Researcher: A phenylalanine projects from a helix of our target, a YecA family protein from Thiotrichaceae, into the site where a 93-residue helical minibinder is modelled to sit.

Target: MKSELPDYVGVERALGRANVDFSSAEIHGMACGLLVVDQATAPDTWFAQVLEGNPQDFHVQEARSLLKELFSAARQQLNDSGMAFELFLPEDDALETRVEAMQDWCQGFSFGLALAGVKDMRTLPDDSREWTEDVVRIGSSGELEMEDEEEGEESLAEIIEYLRVGVLMMNEELQPMKAAPHIH

Starting binder: MSKLEKKAEKIKDKHPRFYAIFLFFIQQLYSDDFPDYLEEKYEDDDLDEEELEELAEEKREILEEKFEEAFEKIEDATSKEIKKLIREIEEEL

Computed backbone of the complex, before any changes:
């Protein structure tokens, strides 16, 4: 089983060829939002949101294969305490592009929660609710203008770390409640 | 609010991404914590409690108008157009 995320540029290109309108960061955020609610979630709902093309199309099949790898890696990183969890973000782009990708990740996470059935944040435990409110605000920030490049890089790194730690916290907090109609 | 909720329900199945954003934005805008969020965001302005409530109401009005405009456009929107509408709404917050 792959424990590392696939190559970001490779996934982004495959999504482009399949005419997918979601960014790779947003798609990973969506997977994480689904998975923190229910670790056993199959990727089917996620595929249905992202891949609308003809399933016989080669580019759609290629994108589907890479997305299966991405979903599997996200699940393993969230569930295996010996693995580092990473947000799926571009590394070699301009600061503004990387900030936009981080915001896309937050939008995807929020959408994944909704798909998983979390539609009212007041139902979340307090720490998870507070963090999720921040995720929504970060993803909905229209402009994250950073005055100089060094300050912007530091701010982005701090936000990414905040998101990384928070998703792990939320994953741990919600796991006893997965499959809500069952005893754990 | 009620009018926007009815419009959102009409597009829920066709545009679930936009529906999810609407749900979370409305919850955020009307949460007890929204003025606290604004205080943190506009920390340098040193706003008092009355000023924060006025700013919160101003943001609620602007964003509700943006959602109303977006609901008018979304019925026949492509996925790309929906992403653009989402970004325009997010820029107002």
């Amino acid at each position: 089983m792959k424990s590392e995320l696939p190559d970001y540029v490779g996934v982004e290109r495959a999504l482009g060829r399949a005419n997918v309108d979601f960014s790779s960061a947003e798609i990973h955020g969506m997977a994480c939002g689904l998975l923190v609610v229910d670790q056993a979630t199959a990727p089917d709902t996620w595929f249905a949101q992202v891949l609308e093309g003809n399933p016989q199309d080669f580019h759609v099949q290629e994108a589907r294969s890479l997305l299966k790898e991405l979903f599997s890696a996200a699940r393993q990183q969230l569930n295996d305490s010996g693995m580092a969890f990473e947000l799926f973000l571009p590394e070699d782009d301009a600061l503004e592009t990387r900030v936009e990708a981080m915001q896309d990740w937050c939008q995807g996470f929020s959408f994944g929660l909704a798909l998983a059935g979390v539609k009212d944040m007041r139902t979340l435990p307090d720490d998870s609710r507070e963090w999720t409110e921040d995720v929504v605000r970060i993803g909905s920030s229209g402009e994250l203008e950073m005055e100089d490049e060094e300050e912007g890089e530091e701010s982005l790194a701090e936000i990414i770390e905040y998101l990384r730690v928070g998703v792990l916290m939320m994953n741990e907090e919600l796991q006893p409640m997965k499959a809500a109609p069952h005893i754990h | 609010m009620s009018k926007l909720e009815k419009k959102a329900e009409k597009i829920k199945d066709k545009h679930p991404r936009f529906y999810a954003i609407f749900l979370f934005f409305i919850q955020q805008l009307y949460s007890d914590d929204f003025p606290d969020y604004l205080e943190e965001k506009y920390e340098d302005d040193d706003l008092d409690e009355e000023e924060l409530e006025e700013l919160a109401e101003e943001k609620r009005e602007i964003l509700e108008e943006k959602f109303e405009e977006a609901f008018e456009k979304i019925e026949d929107a492509t996925s790309k157009e929906i992403k653009k509408l989402i970004r325009e709404i997010e820029e107002e917050l």

How do they meet?

Modeller: That phenylalanine is target F111. Binder helix 2 lies across it and reaches target M121 and V136, while helices 3 and 5 meet the more polar surroundings. All structures and binding effects here are a model's predictions, not measurements.

Researcher: What does the binder substitution F24A do?

Modeller: F24, on helix 2, rests against target S110, A114, M121 and V136. The substitution is predicted to be harmful, so the start remains the incumbent, our running best. The mutant has no reliable pose, probably because a methyl group cannot fill this largely nonpolar pocket.

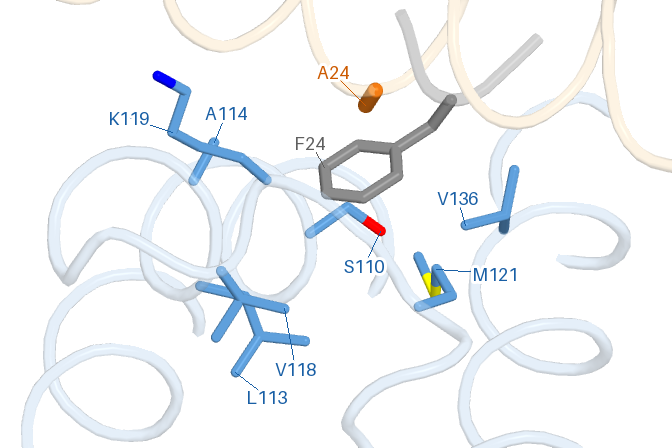
F24A is shown near target S110, A114, M121 and V136, with the old side chain gray, the new one orange and target residues blue. Only one of the repeated predictions is pictured each time, with dashes for its possible hydrogen bonds; the discussion ignores those that don't recur across predictions.

Researcher: What about A20Y/Q28L?

Modeller: Both are on helix 2, where A20 touches target F111 and Q28 only grazes target V136 and R137. This mutant comes out far ahead in the prediction and becomes the incumbent. Y20 spans target F111, A114 and K119, and L28 lies against target E133 and R137. Binder R17 also gains bonds to target D21. Burying more surface plausibly helps, though the two substitutions' shares cannot be separated.

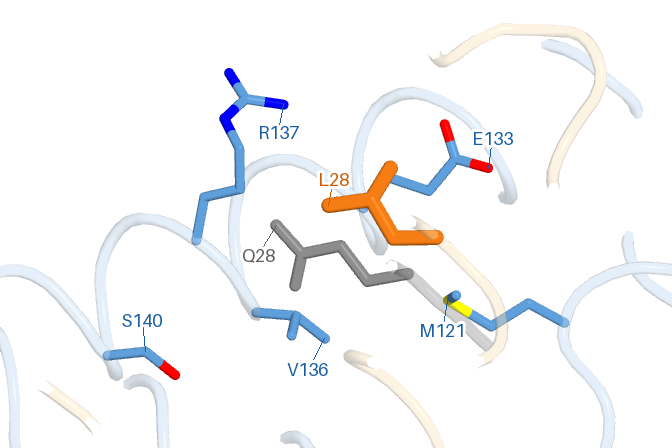
Q28L is shown with target M121, E133, V136 and R137.

Researcher: And F24L/K83V?

Modeller: F24 occupies its pocket, now also touching target K119, and K83 on helix 5 forms a salt bridge with target D104. The pair is strongly disfavored by the calculation and is dropped. No dependable pose emerges. Leucine is smaller than the ring and valine cannot pair with a charge, so either loss could be responsible.

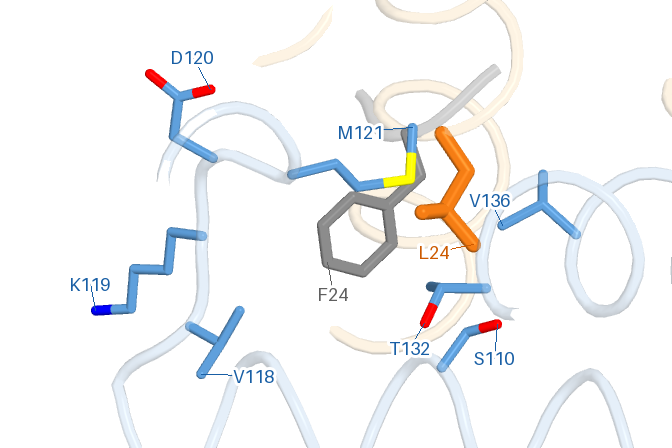
F24L is laid onto the earlier design's pose, near target S110, K119, M121 and V136.

Researcher: How does F25Y/L93Y fare?

Modeller: F25 on helix 2 leans on target S140, while L93, at the binder's end, has no lasting partner. The modelled interaction gets weaker, so the incumbent stays. Y25 hydrogen-bonds to target S140 and Y93 to target R137, but binder R17 loses its bonds to target D21. New hydrogen bonds may gain little when they merely replace bonds to water.

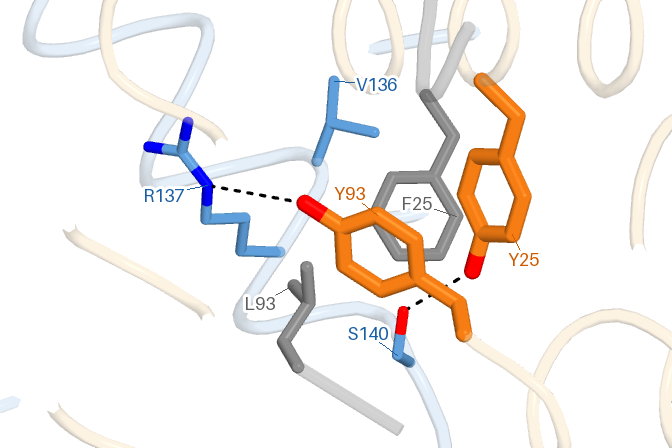
F25Y/L93Y is shown with target V136, R137 and S140.

Researcher: What happens with S79F/L93F?

Modeller: S79 on helix 5 hydrogen-bonds to target D21, and L93 is unengaged. The mutant scores below the incumbent. F79 still touches D21 but cannot donate that bond, and F93 finds no steady partner. A nonpolar ring beside a carboxylate is a plausible cost, although it is not tested alone.

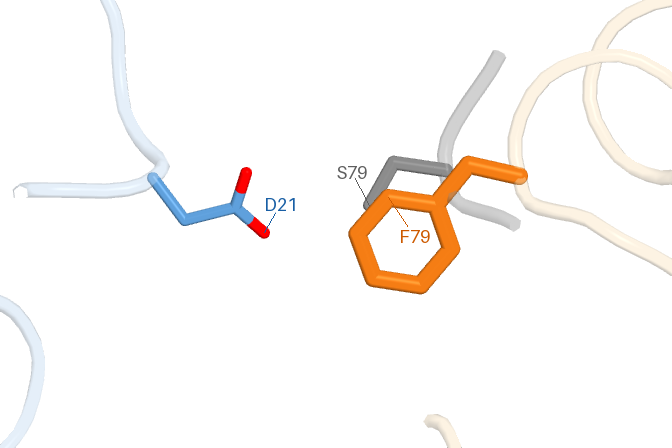
S79F is shown beside target D21.

Researcher: And R17E/I21V, on helix 2?

Modeller: R17 forms salt bridges with target D21 and E26, hydrogen-bonds to the D21 backbone, and lies against target F22 and F111. Binder I21 touches target Q107. This mutant comes out far behind in the prediction and cannot be placed with confidence. Putting a negative charge beside two acidic residues is the likeliest problem, though the shorter valine may contribute.

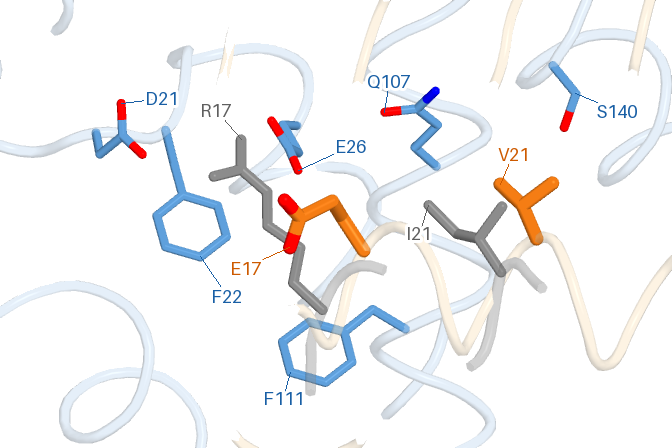
R17E/I21V is laid onto the earlier design's pose, near target D21, F22, E26, Q107 and F111.

Researcher: What does E90G do?

Modeller: E90 on helix 5 sits against target S140 and S141. The substitution is predicted to be helpful and joins A20Y/Q28L in the incumbent. G90 only brushes target S140, S141 and G142, while binder S31 gains a hydrogen bond to target E133. Glycine usually destabilizes a helix, so perhaps removing a crowded or poorly solvated charge outweighs that cost.

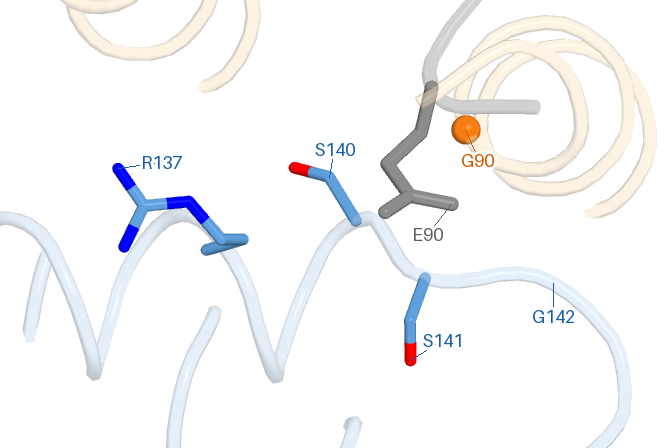
E90G is shown with target R137, S140, S141 and G142.

Researcher: How about D33E/I86L?

Modeller: D33 on helix 3 pairs with target R129, close to the acidic E130 and E133. I86 on helix 5 contacts target S140. The pair is predicted to be harmless but brings no gain, so it is not kept. Binder E33 loses the salt bridge, L86 shifts to target Q107, and binder K83 hydrogen-bonds to Q107 too. Either these changes offset each other or that bridge matters little.

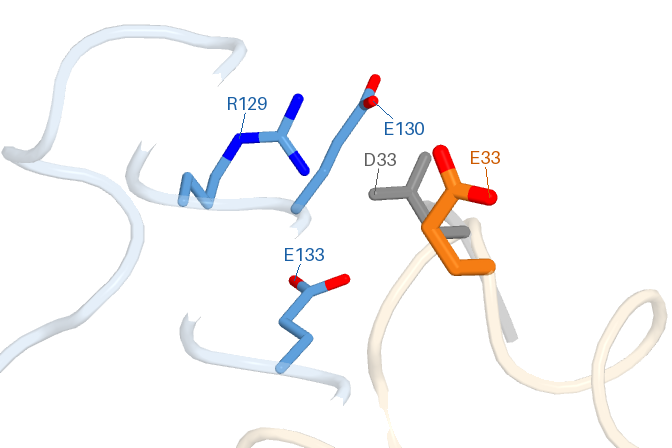
D33E is shown with target R129, E130 and E133.

Researcher: What about F25N alone?

Modeller: It replaces the ring resting on target S140. The mutant is disfavored by the calculation. N25 hydrogen-bonds to S140, but the salt bridge from binder R17 to target D21 disappears. As with tyrosine, a polar group here accompanies a setback, suggesting that nonpolar packing suits the position better.

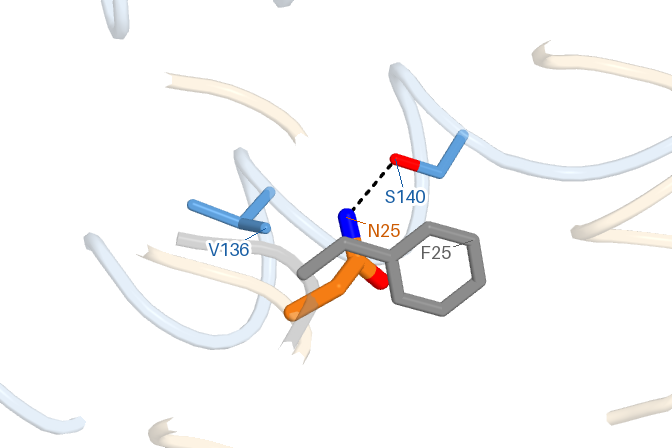
F25N is shown with target V136 and S140.

Researcher: And L28A?

Modeller: L28 lies along target E133 and R137. The mutant scores about level with the incumbent, which keeps leucine. A28 touches target V136 and R137, and its backbone hydrogen-bonds to R137. Leucine's bulk therefore seems dispensable. That hints that Y20 mattered in the earlier pair, though removing glutamine could also have helped.

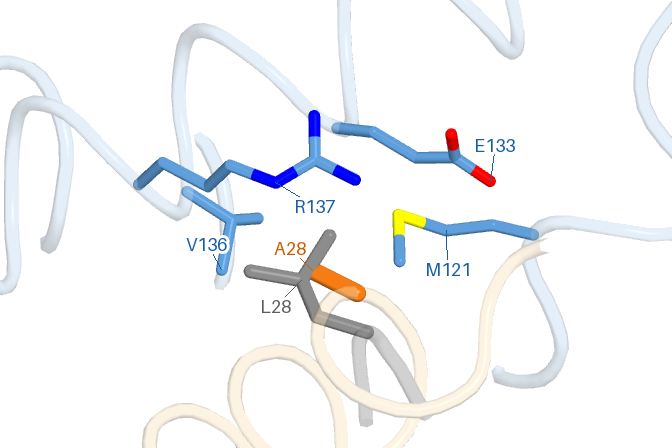
L28A is shown with target M121, E133, V136 and R137.

Researcher: What comes of F24W/L93A?

Modeller: F24 contacts target S110, A114, K119, M121 and V136, whereas L93 just skims target R137. The modelled interaction gets weaker, and neither substitution is kept. W24 retains only M121 and V136, and A93 has no steady contact. The larger ring probably cannot seat as phenylalanine does, although an effect of L93A is not excluded.

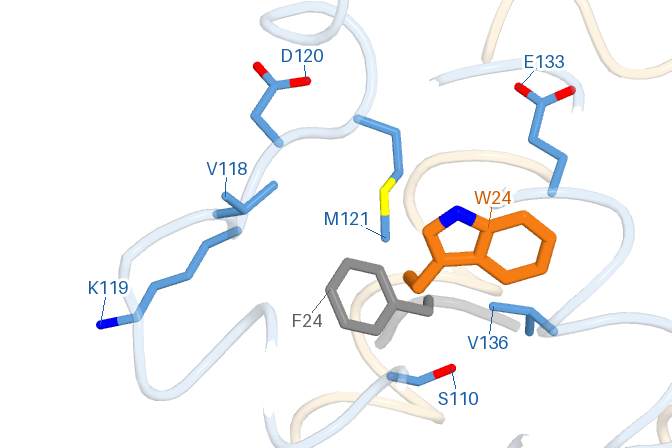
F24W is shown with target S110, K119, M121 and V136.

Researcher: How does F25M/F34Y do?

Modeller: F25 touches target S140, and F34 on helix 3 makes no consistent contact. This mutant is favored by the calculation, so both substitutions enter the incumbent. M25 still rests on S140, and Y34 just reaches target R137. Flexible, nonpolar methionine may fit more comfortably, but the contacts do not explain the gain or show which substitution supplies it.

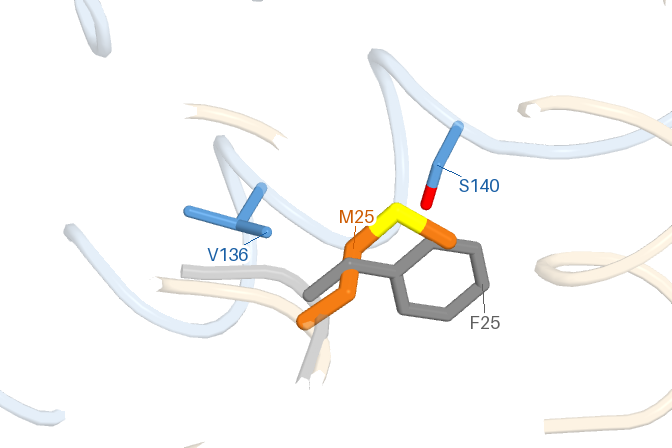
F25M is shown with target V136 and S140.

Researcher: And S79N/R87K, on helix 5?

Modeller: S79 hydrogen-bonds to target D21, and R87 now lies against target S141. The prediction is essentially unchanged, and the incumbent stands. N79 preserves the bond to D21, while K87 keeps S141 and adds a hydrogen bond to target Q103. Both retain the original chemistry, which probably explains the tolerance, even though binder R17 loses its salt bridge to D21.

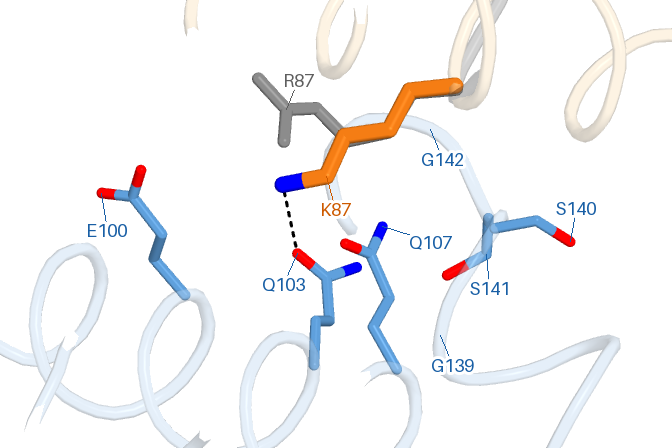
R87K is shown with target E100, Q103, Q107 and S141.

Researcher: What about Y20L/K83R?

Modeller: Y20 covers target F111, A114 and K119, and K83 now bridges target E26 and D104. The mutant comes out behind in the prediction. L20 touches the same residues as tyrosine, while R83 keeps only E26. The cost could lie in losing the broad aromatic face, the D104 bridge, or both.

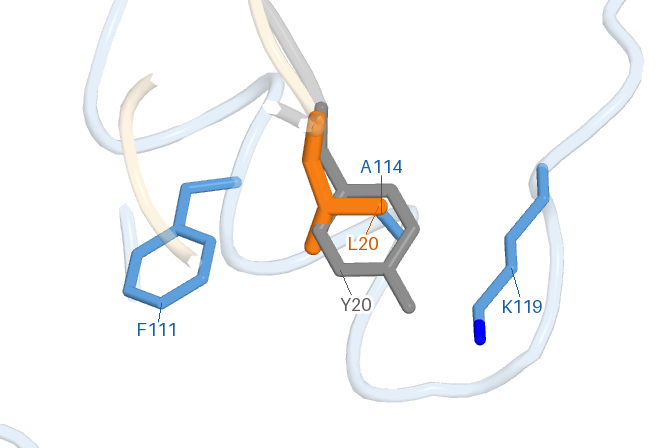
Y20L is shown with target F111, A114 and K119.

Researcher: What does M25L/K66R do?

Modeller: M25 contacts target S140, and K66 on helix 4 has no regular partner on the target. The pair is predicted to be harmless, with no advantage, and is not carried forward. L25 touches target V136 and S140, and R66 stays unengaged. Position 25 appears to accept either aliphatic side chain.

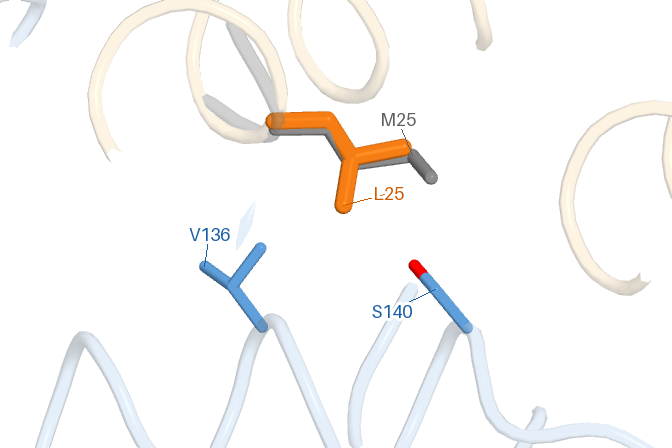
M25L is shown with target V136 and S140.

Researcher: And F24E/Y37W?

Modeller: F24 fills the pocket between target S110, A114, K119, M121 and V136, and Y37 on helix 3 leans on target R137. The mutant scores below the incumbent. E24 hydrogen-bonds to S110 and keeps M121 and V136 but loses A114 and K119, while W37 still meets R137. Burying a carboxylate is the likelier penalty, though the pair leaves that unproven.

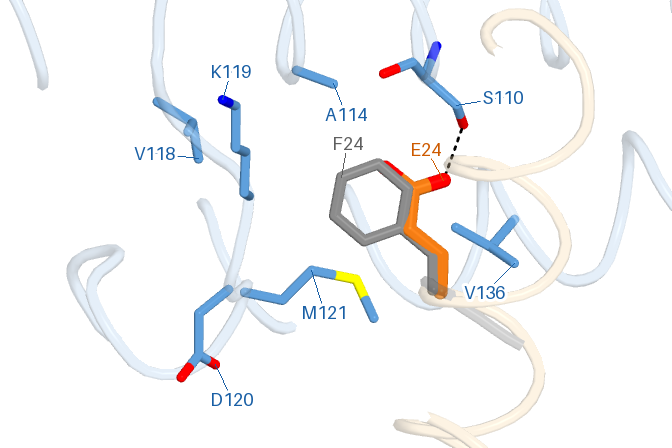
F24E is shown with target S110, A114, K119, M121 and V136.

Researcher: Which design is best overall?

Modeller: The one carrying A20Y/F25M/Q28L/F34Y/E90G, which comes out far ahead of the start in the prediction and has a confidently modelled interface.

Its sequence: MSKLEKKAEKIKDKHPRFYYIFLFMIQLLYSDDYPDYLEEKYEDDDLDEEELEELAEEKREILEEKFEEAFEKIEDATSKEIKKLIREIGEEL

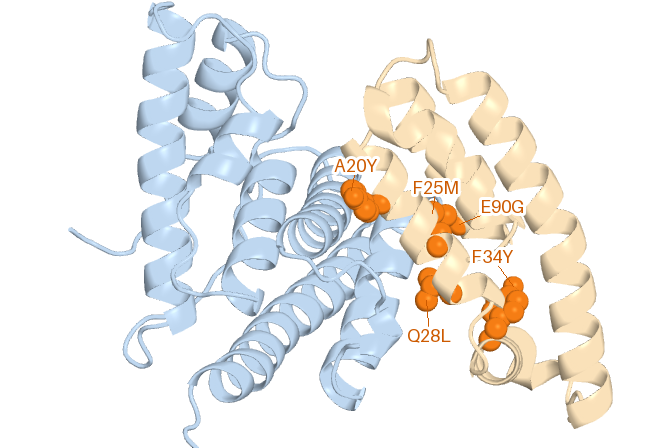
The whole final complex is shown with the target pale blue, the binder pale orange and side chains that differ from the start as orange spheres.

Researcher: So what does this target want from a binder?

Modeller: The predictions favor an interface carried by helix 2. Binder position 24 wants phenylalanine against target A114, M121 and V136, since every mutant with a smaller, larger or charged residue there falls behind. They also favor tyrosine at 20 over target F111, arginine at 17 beside target D21 and E26, and methionine or leucine at 25. Position 28 accepts leucine or alanine.

On helix 5, they favor a hydrogen-bond donor at 79 for target D21, lysine at 83 between target E26 and D104, and glycine over glutamate at 90. Much of this rests on paired substitutions, so individual preferences are inferences. With that caution, the predictions argue against an acid at 17, a polar group at 25, a nonpolar ring at 79 and any of the tested replacements for F24.